The target was the tRNA(FMet)-specific endonuclease VapC from Gammaproteobacteria.

Target sequence: MGLVIDTNFFIDIENKRLEIEKLNDFSSYGDAYIASVTASELLAGIHLSKNISIKLTRTAFVENILEQIPILNFDERVARTYAEIYAYFLKPRSKSSSNVHDLQIAATALAHGYSLLTSNIEDFEKIPGIKILTI

Starting minibinder sequence: QEHFMVRFIRKLRYYSRRALRRILPVAERAIRRLEAGLPAFADAADDADDNYWWANNDGAAEFSDDDDPNLDELRLLRRVILRLLA

Predicted starting complex, target first:
């Protein structure tokens, strides 16, 4: 069992809408993980900081997350799952499938058989076989 | 009440050594820029896009430009980090 945490969960923590301790409410679904792309998005946010004070604070925040929550690699197993999902959403009738990062997160969860914790169920609900937990 | 940098330095002892090693180069780059007569930070606002999910709220919503540290504060930050890593 395991739980993959969507990037927006951490945005909500930075915005003071959640506390990191909220993860304790989901401990029955297994250990917490993040996808490799989530790690890259969090790190990219450091470089998008508007000033040095934000960069310092965000660096501290992001690096603490990366130390405490293991990263699931985007290996061949995840890549094969991603290819299936990506091809499914390449069709023109799949209007909102262009967020590659969300598909990579979903593929990570699916490849491991883990649940996905997200506040944005609409981003993921159309993905076949995905197990979604929402706040 | 107190300046952002005072609060931030006070919290350093709760951070892991890994986090401190990542904060250190951010402070050192800002110090080098100020010593060269440049702004502490290259303005990423030109490249920052409001449609990126962090653009809705900067995560440090309590921050303002008034909170940016000066050279002495950044040097203090660096000294404290190095002491904690020693």

All structures and outcomes here were predicted by computation and judged at the binding interface, not measured.

## Variant 1: p.Asn51Glu

Asn51, in a binder loop, had no persistent contact with the target. Swapping it for glutamate left predicted affinity about the same. The new side chain found no partner either, and although binder Tyr52 gained contact with target Ala44 and a hydrogen bond to the Glu41 backbone, the starting design remained the incumbent.

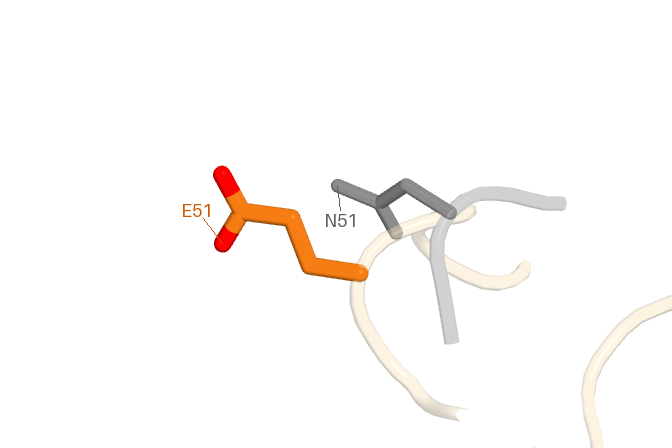
The p.Asn51Glu swap, old side chain gray and new orange, with no target residue (otherwise blue) near enough to draw. In every panel, a dashed line is a polar contact in that particular model; the discussion ignores those that don't recur across predictions.

## Variant 2: p.Asp43Asn

This swap neutralized binder Asp43, another loop residue without a regular partner. The modelled interaction was essentially unchanged. Asparagine made no lasting contact, so the charge apparently mattered little in this design.

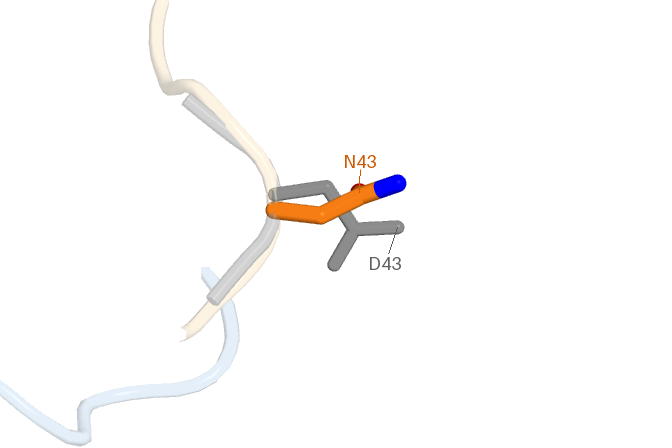
The p.Asp43Asn swap, with no target residue close enough to show.

## Variant 3: p.Ala27Phe

Ala27, on the binder's second helix, grazed target Leu56. Phenylalanine here was predicted to impair binding. The complex could not be modelled reliably, leaving no contacts to interpret, but a bulky ring may not have fitted where a methyl group had sufficed.

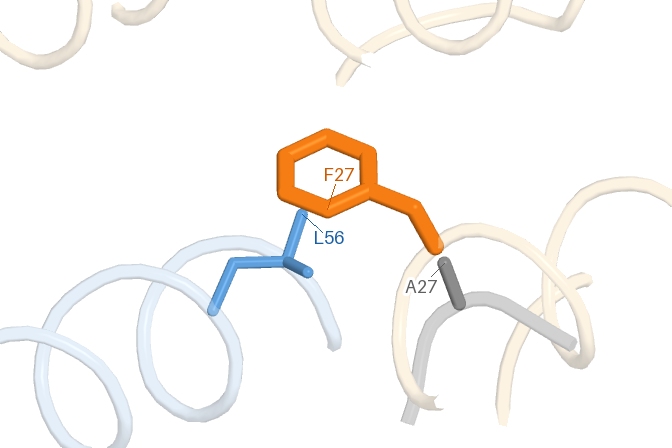
The p.Ala27Phe swap beside target Leu56.

## Variant 4: p.Ala44Ser

Binder loop residue Ala44 lightly brushed target His47. Changing it to serine made no appreciable difference to predicted binding. The added hydroxyl found no stable partner, and a new contact between binder Asn57 and target Ile11 brought no evident benefit.

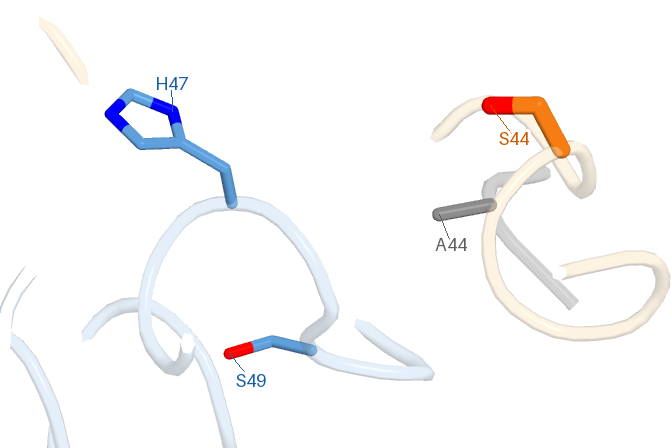
The p.Ala44Ser swap with target His47 and Ser49.

## Variant 5: p.Ala42Pro

Proline replaced binder Ala42, a loop residue that did not consistently reach the target. Predicted affinity held level. Pro42 was equally uninvolved, while binder Tyr52 again picked up target Ala44 and the Glu41 backbone. The loop seemed to tolerate proline's restricted backbone without profiting from it.

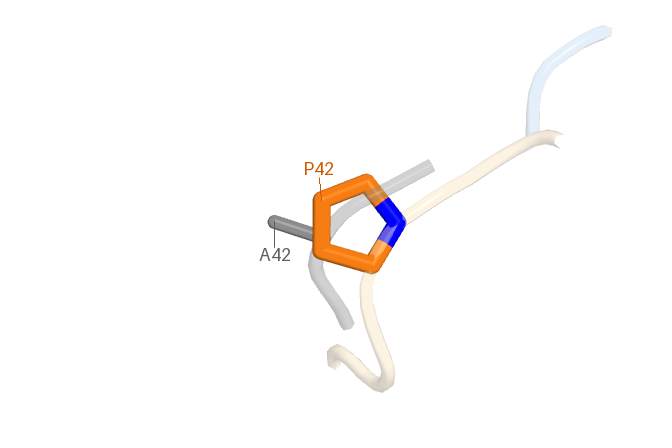
The p.Ala42Pro swap, with no target residue within drawing range.

## Variant 6: p.Asp65Asn + p.Pro69Ala

Two binder loop residues changed together: Asp65, which skimmed target Asn51, and Pro69, which rested against target Ile52. The pair was predicted to improve binding, and this variant became the incumbent.

Asn65 remained marginal, whereas Ala69 made a backbone hydrogen bond to target Ser53. Binder Met5, Phe8 and Ala40 also gained contacts with target Ser53, Thr57 and Ile52, respectively. Removing proline restores a backbone NH and loosens the chain, which may have let the loop settle more closely, although neither swap was tested alone.

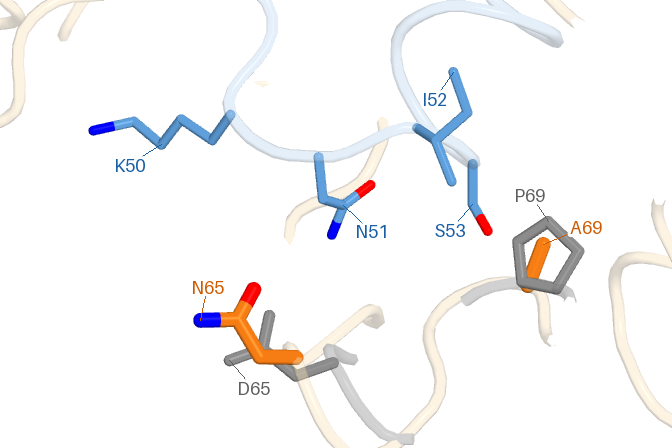
The p.Asp65Asn + p.Pro69Ala swaps with target Lys50, Asn51, Ile52 and Ser53.

## Variant 7: p.Ser16Lys + p.Leu77Gln

Binder loop residue Ser16 hydrogen-bonded to target Glu67, and Leu77, on the binder's third helix, lay against target Leu56. Replacing both produced a large predicted loss, with no dependable placement of the binder. Lysine might seem a natural match for glutamate, but it could have been too long to replace serine's hydrogen bond, while glutamine put a polar group at a hydrophobic contact. Either or both could have been responsible.

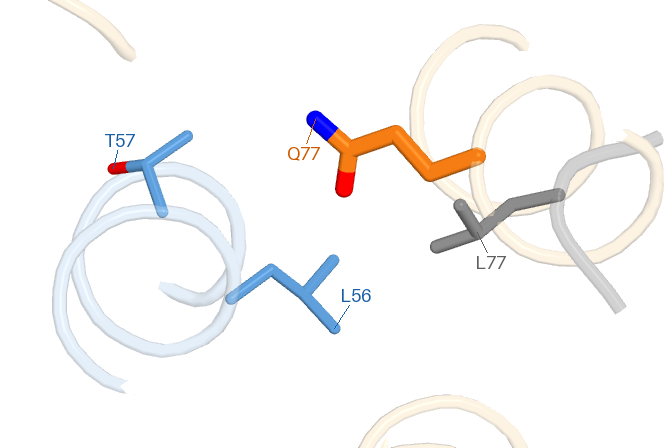
The p.Leu77Gln swap, overlaid on the earlier design's pose, with target Leu56 and Thr57.

## Variant 8: p.Asp67Ser

In the incumbent, binder loop residue Asp67 made only glancing contact with target Ser53. Serine was expected neither to help nor to hurt. It kept the same faint contact, suggesting that the carboxylate was dispensable.

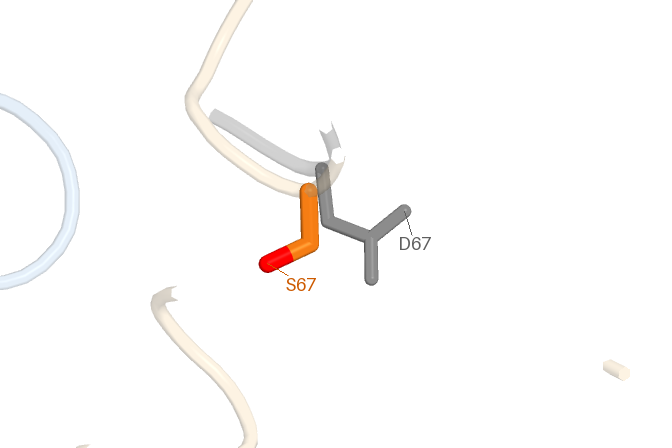
The p.Asp67Ser swap, with no target residue near enough to include.

## Variant 9: p.Ala60Arg

Binder Ala60, a loop residue with no sustained target contact, became arginine. The modelled interaction stayed about as strong. The longer side chain reached target Arg58, but this brought positive charges together, and repulsion may have cancelled the value of the added packing.

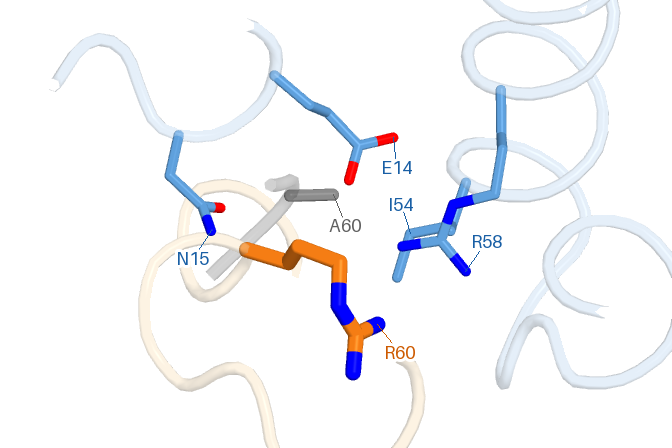
The p.Ala60Arg swap with target Glu14, Asn15, Ile54 and Arg58.

## Variant 10: p.Asp68Gln + p.Leu77Val

Binder loop residue Asp68 nestled against target Asn51 and Ile52, hydrogen-bonding to the backbone of Ile52 and Ser53 and to the Ser53 side chain. It was swapped together with binder Leu77, the third-helix partner of target Leu56. Predicted affinity fell.

Gln68 retained only the contact with target Asn51, and the shorter Val77 no longer held Leu56. Binder Met5 also lost target Ser53, and binder Arg18 lost its salt bridge to target Glu63. Both swaps removed interactions, so their shares of the loss could not be separated.

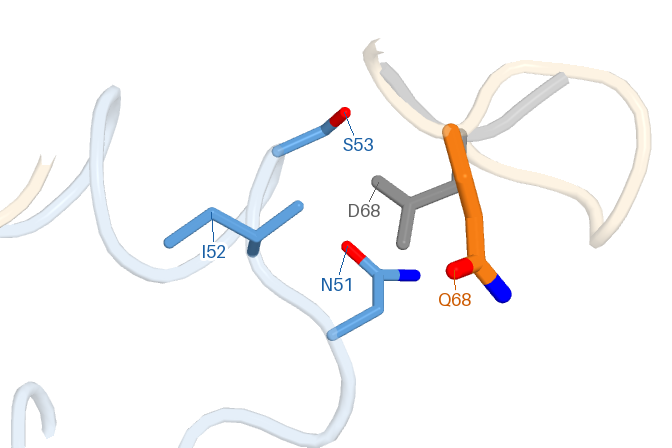
The p.Asp68Gln swap with target Asn51, Ile52 and Ser53.

## Variant 11: p.Asp67Leu

Binder Asp67, at the fringe of target Ser53, was now replaced by leucine. The modelled interaction got weaker. Leu67 and binder Ser64 made backbone hydrogen bonds to target Ser53 and Asn51, respectively, but binder Ala69 lost its own bond to Ser53. Binder Met5 shifted from target Ser53 to Leu56, and binder Phe8 left target Thr57. Since serine had been tolerated, loop rearrangement around leucine seemed a likelier cause than loss of charge.

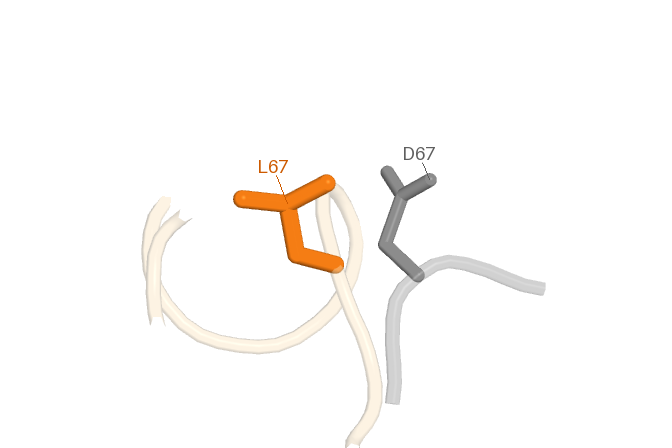
The p.Asp67Leu swap, with no target residue close enough to appear.

## Variant 12: p.Tyr15Trp + p.Ala27Lys

Binder loop residue Tyr15 leaned on target Ala60, while Ala27 on the binder's second helix just reached target Leu56. Enlarging both was predicted to impair binding severely. No trustworthy arrangement of the complex emerged. Crowding at position 27 would fit the earlier phenylalanine result, but the larger ring at position 15 could also have contributed.

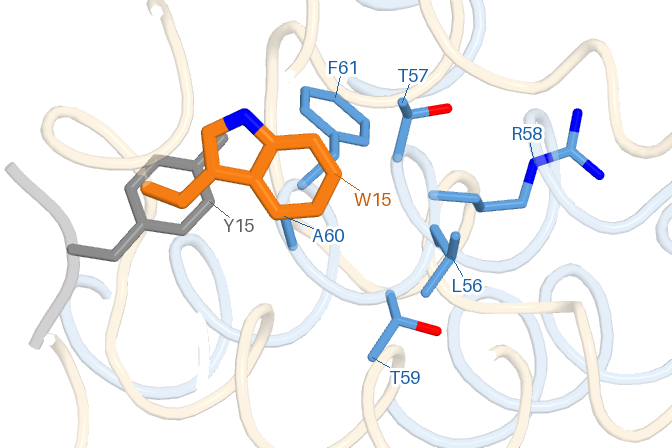
The p.Tyr15Trp swap, superimposed on the earlier design's pose, with target residues Leu56 through Phe61.

## Variant 13: p.Asp68Arg

This time binder Asp68, with its hydrogen bonds to target Ile52 and Ser53, changed alone. Arginine was expected to hurt binding. It made no lasting contact, and binder Phe4, Met5 and Ala40 lost their respective contacts with target Thr57, Ser53 and Ile52.

Target Ile52 and Ser53 began a helix, where exposed backbone NH groups generally favor a short, negatively charged acceptor. Aspartate probably capped that helix end, a role for which a long, positive hydrogen-bond donor is poorly suited.

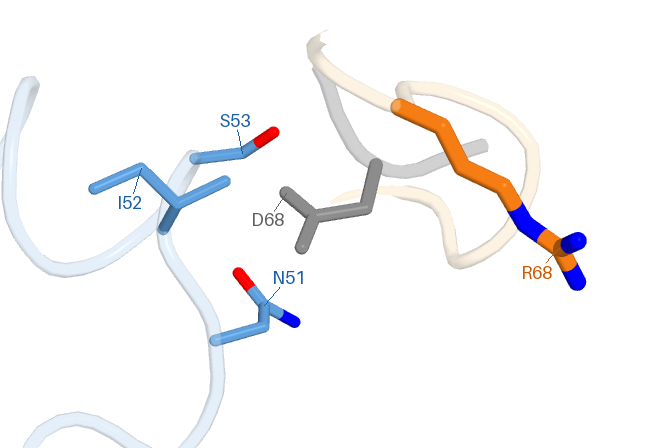
The p.Asp68Arg swap with target Asn51, Ile52 and Ser53.

## Variant 14: p.Ala19Gln

Ala19, on the binder's second helix, only brushed target Glu63. With glutamine there, predicted affinity rose, and the swap joined p.Asp65Asn + p.Pro69Ala in the incumbent.

Gln19 hydrogen-bonded to the backbone of target Ala60 and lay along Glu63 and Asn64. Its length and terminal amide apparently bridged a gap that alanine had left open. That seemed to outweigh adjustments in the binder's first helix, where Phe4 and Phe8 lost target Thr57 and Met5 moved from target Ser53 to Leu56.

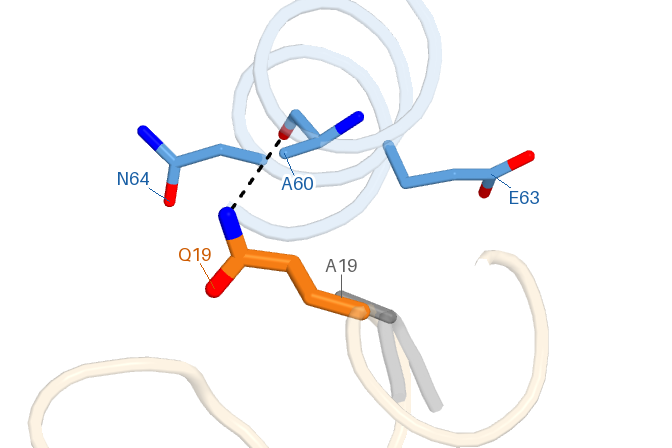
The p.Ala19Gln swap with target Ala60, Glu63 and Asn64.

## Variant 15: p.Ile23Val

One helical turn farther along, binder Ile23 sat against target Thr59 and Ala60. Trimming it to valine had little effect on predicted binding. Val23 kept both partners, so the smaller branched hydrophobic side chain appeared to cover this patch adequately. The incumbent retained isoleucine.

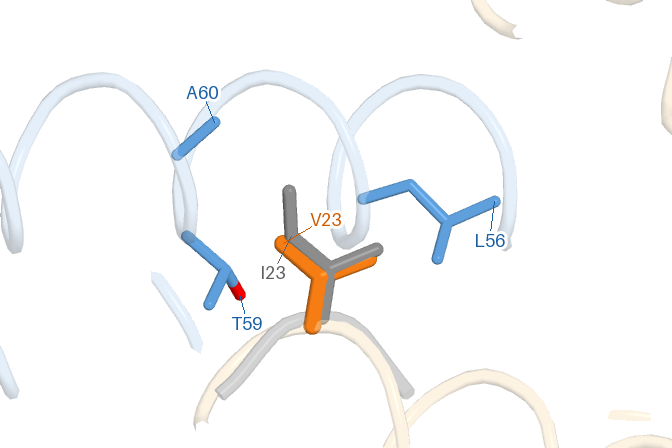
The p.Ile23Val swap with target Leu56, Thr59 and Ala60.

## Variant 16: p.Phe41Asn

Binder loop residue Phe41 lay across target Ser49, Lys50, Asn51 and Lys55. Exchanging it for asparagine gave a predicted gain, and the swap was carried forward.

Asn41 stayed against target Asn51 and hydrogen-bonded to Lys55 and the backbone of Ser49 and Lys50. Nearby, binder Asp43 now touched target His47 and formed a salt bridge with Lys55. The ring had covered polar groups without offering conventional hydrogen bonds, whereas the smaller amide probably both satisfied them and let the neighboring aspartate approach.

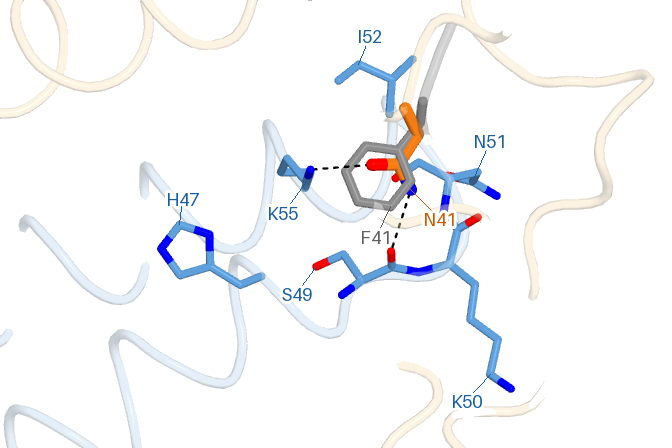
The p.Phe41Asn swap with target His47, Ser49, Lys50, Asn51, Ile52 and Lys55.

## Variant 17: p.Arg22Ala

Arg22, on the binder's second helix, lay against target Glu63 and formed a salt bridge with it. Cutting it back to alanine left predicted affinity roughly unchanged. Ala22 still touched Glu63, but the bridge disappeared, as did binder Gln19's contact with that residue. Binder Arg18 also paired with Glu63, which may have made Arg22 redundant. The incumbent stayed as it was.

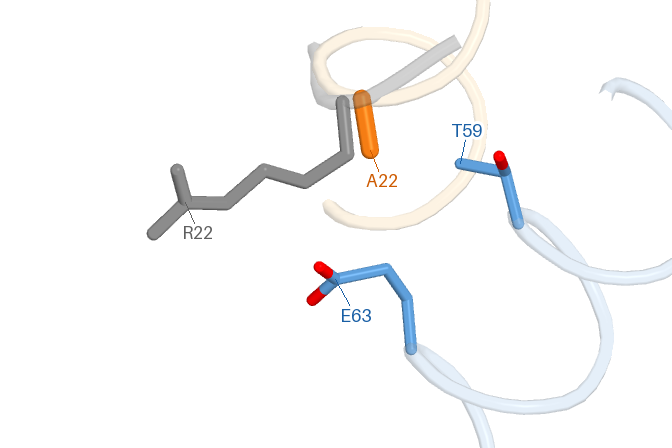
The p.Arg22Ala swap with target Thr59 and Glu63.

## Variant 18: p.Ala42Pro

The proline swap recurred in a changed setting, with binder Ala42 now following Asn41 and grazing target Lys55. The predicted effect was again neutral. Pro42 kept that slight contact and binder Phe8 regained target Thr57, but restraining this loop position seemed to offer no advantage, and the swap was not kept.

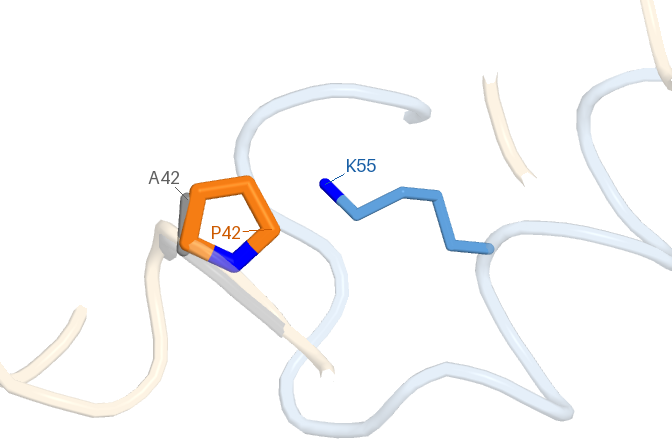
The p.Ala42Pro swap beside target Lys55.

## The resulting design

The best design was variant 16, carrying p.Ala19Gln + p.Phe41Asn + p.Asp65Asn + p.Pro69Ala. Its predicted binding was far better than that of the starting design, and its interface was modelled with confidence.

Final sequence: QEHFMVRFIRKLRYYSRRQLRRILPVAERAIRRLEAGLPANADAADDADDNYWWANNDGAAEFSNDDDANLDELRLLRRVILRLLA

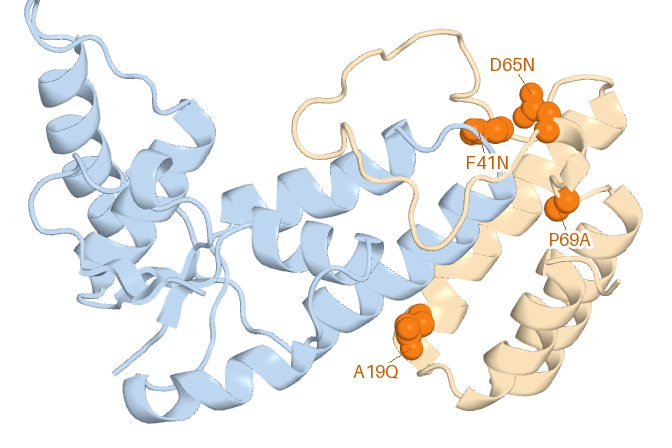
The whole final complex, with the target pale blue, the binder pale orange and side chains that differ from the start as orange spheres.

## What the predictions favored

Around the target's Ser49 to Asn51 loop and the start of the following helix, the predictions favored compact hydrogen-bonding groups: asparagine at binder position 41 and aspartate at 68, with Asp43 pairing with target Lys55. Binder Ala69 added a backbone hydrogen bond, although its predicted benefit was seen only together with Asn65.

Along that target helix, the favored surface turned hydrophobic. Binder Met5, Phe8, Val26 and Leu77 gathered around target Leu56, while binder Tyr15 and either isoleucine or valine at 23 covered target Ala60. Farther on, target Glu63, Asn64 and Glu67 were met by polar binder residues: Ser16, Arg18 and a glutamine at 19 long enough to reach the target backbone. Binder Trp53 and Trp54 covered a separate patch around target Ile11, Glu41 and Leu42, though neither was varied.

The predictions argued against bulk at binder position 27, leucine at 67 and arginine at 68. Swaps at Tyr15, Ser16 and Leu77, and glutamine at 68, also warranted caution, but appeared only in pairs. Single swaps at loop positions with no firm target contact brought no predicted gain. The clearest gains came from placing an amide of suitable length where it could hydrogen-bond to the target's backbone.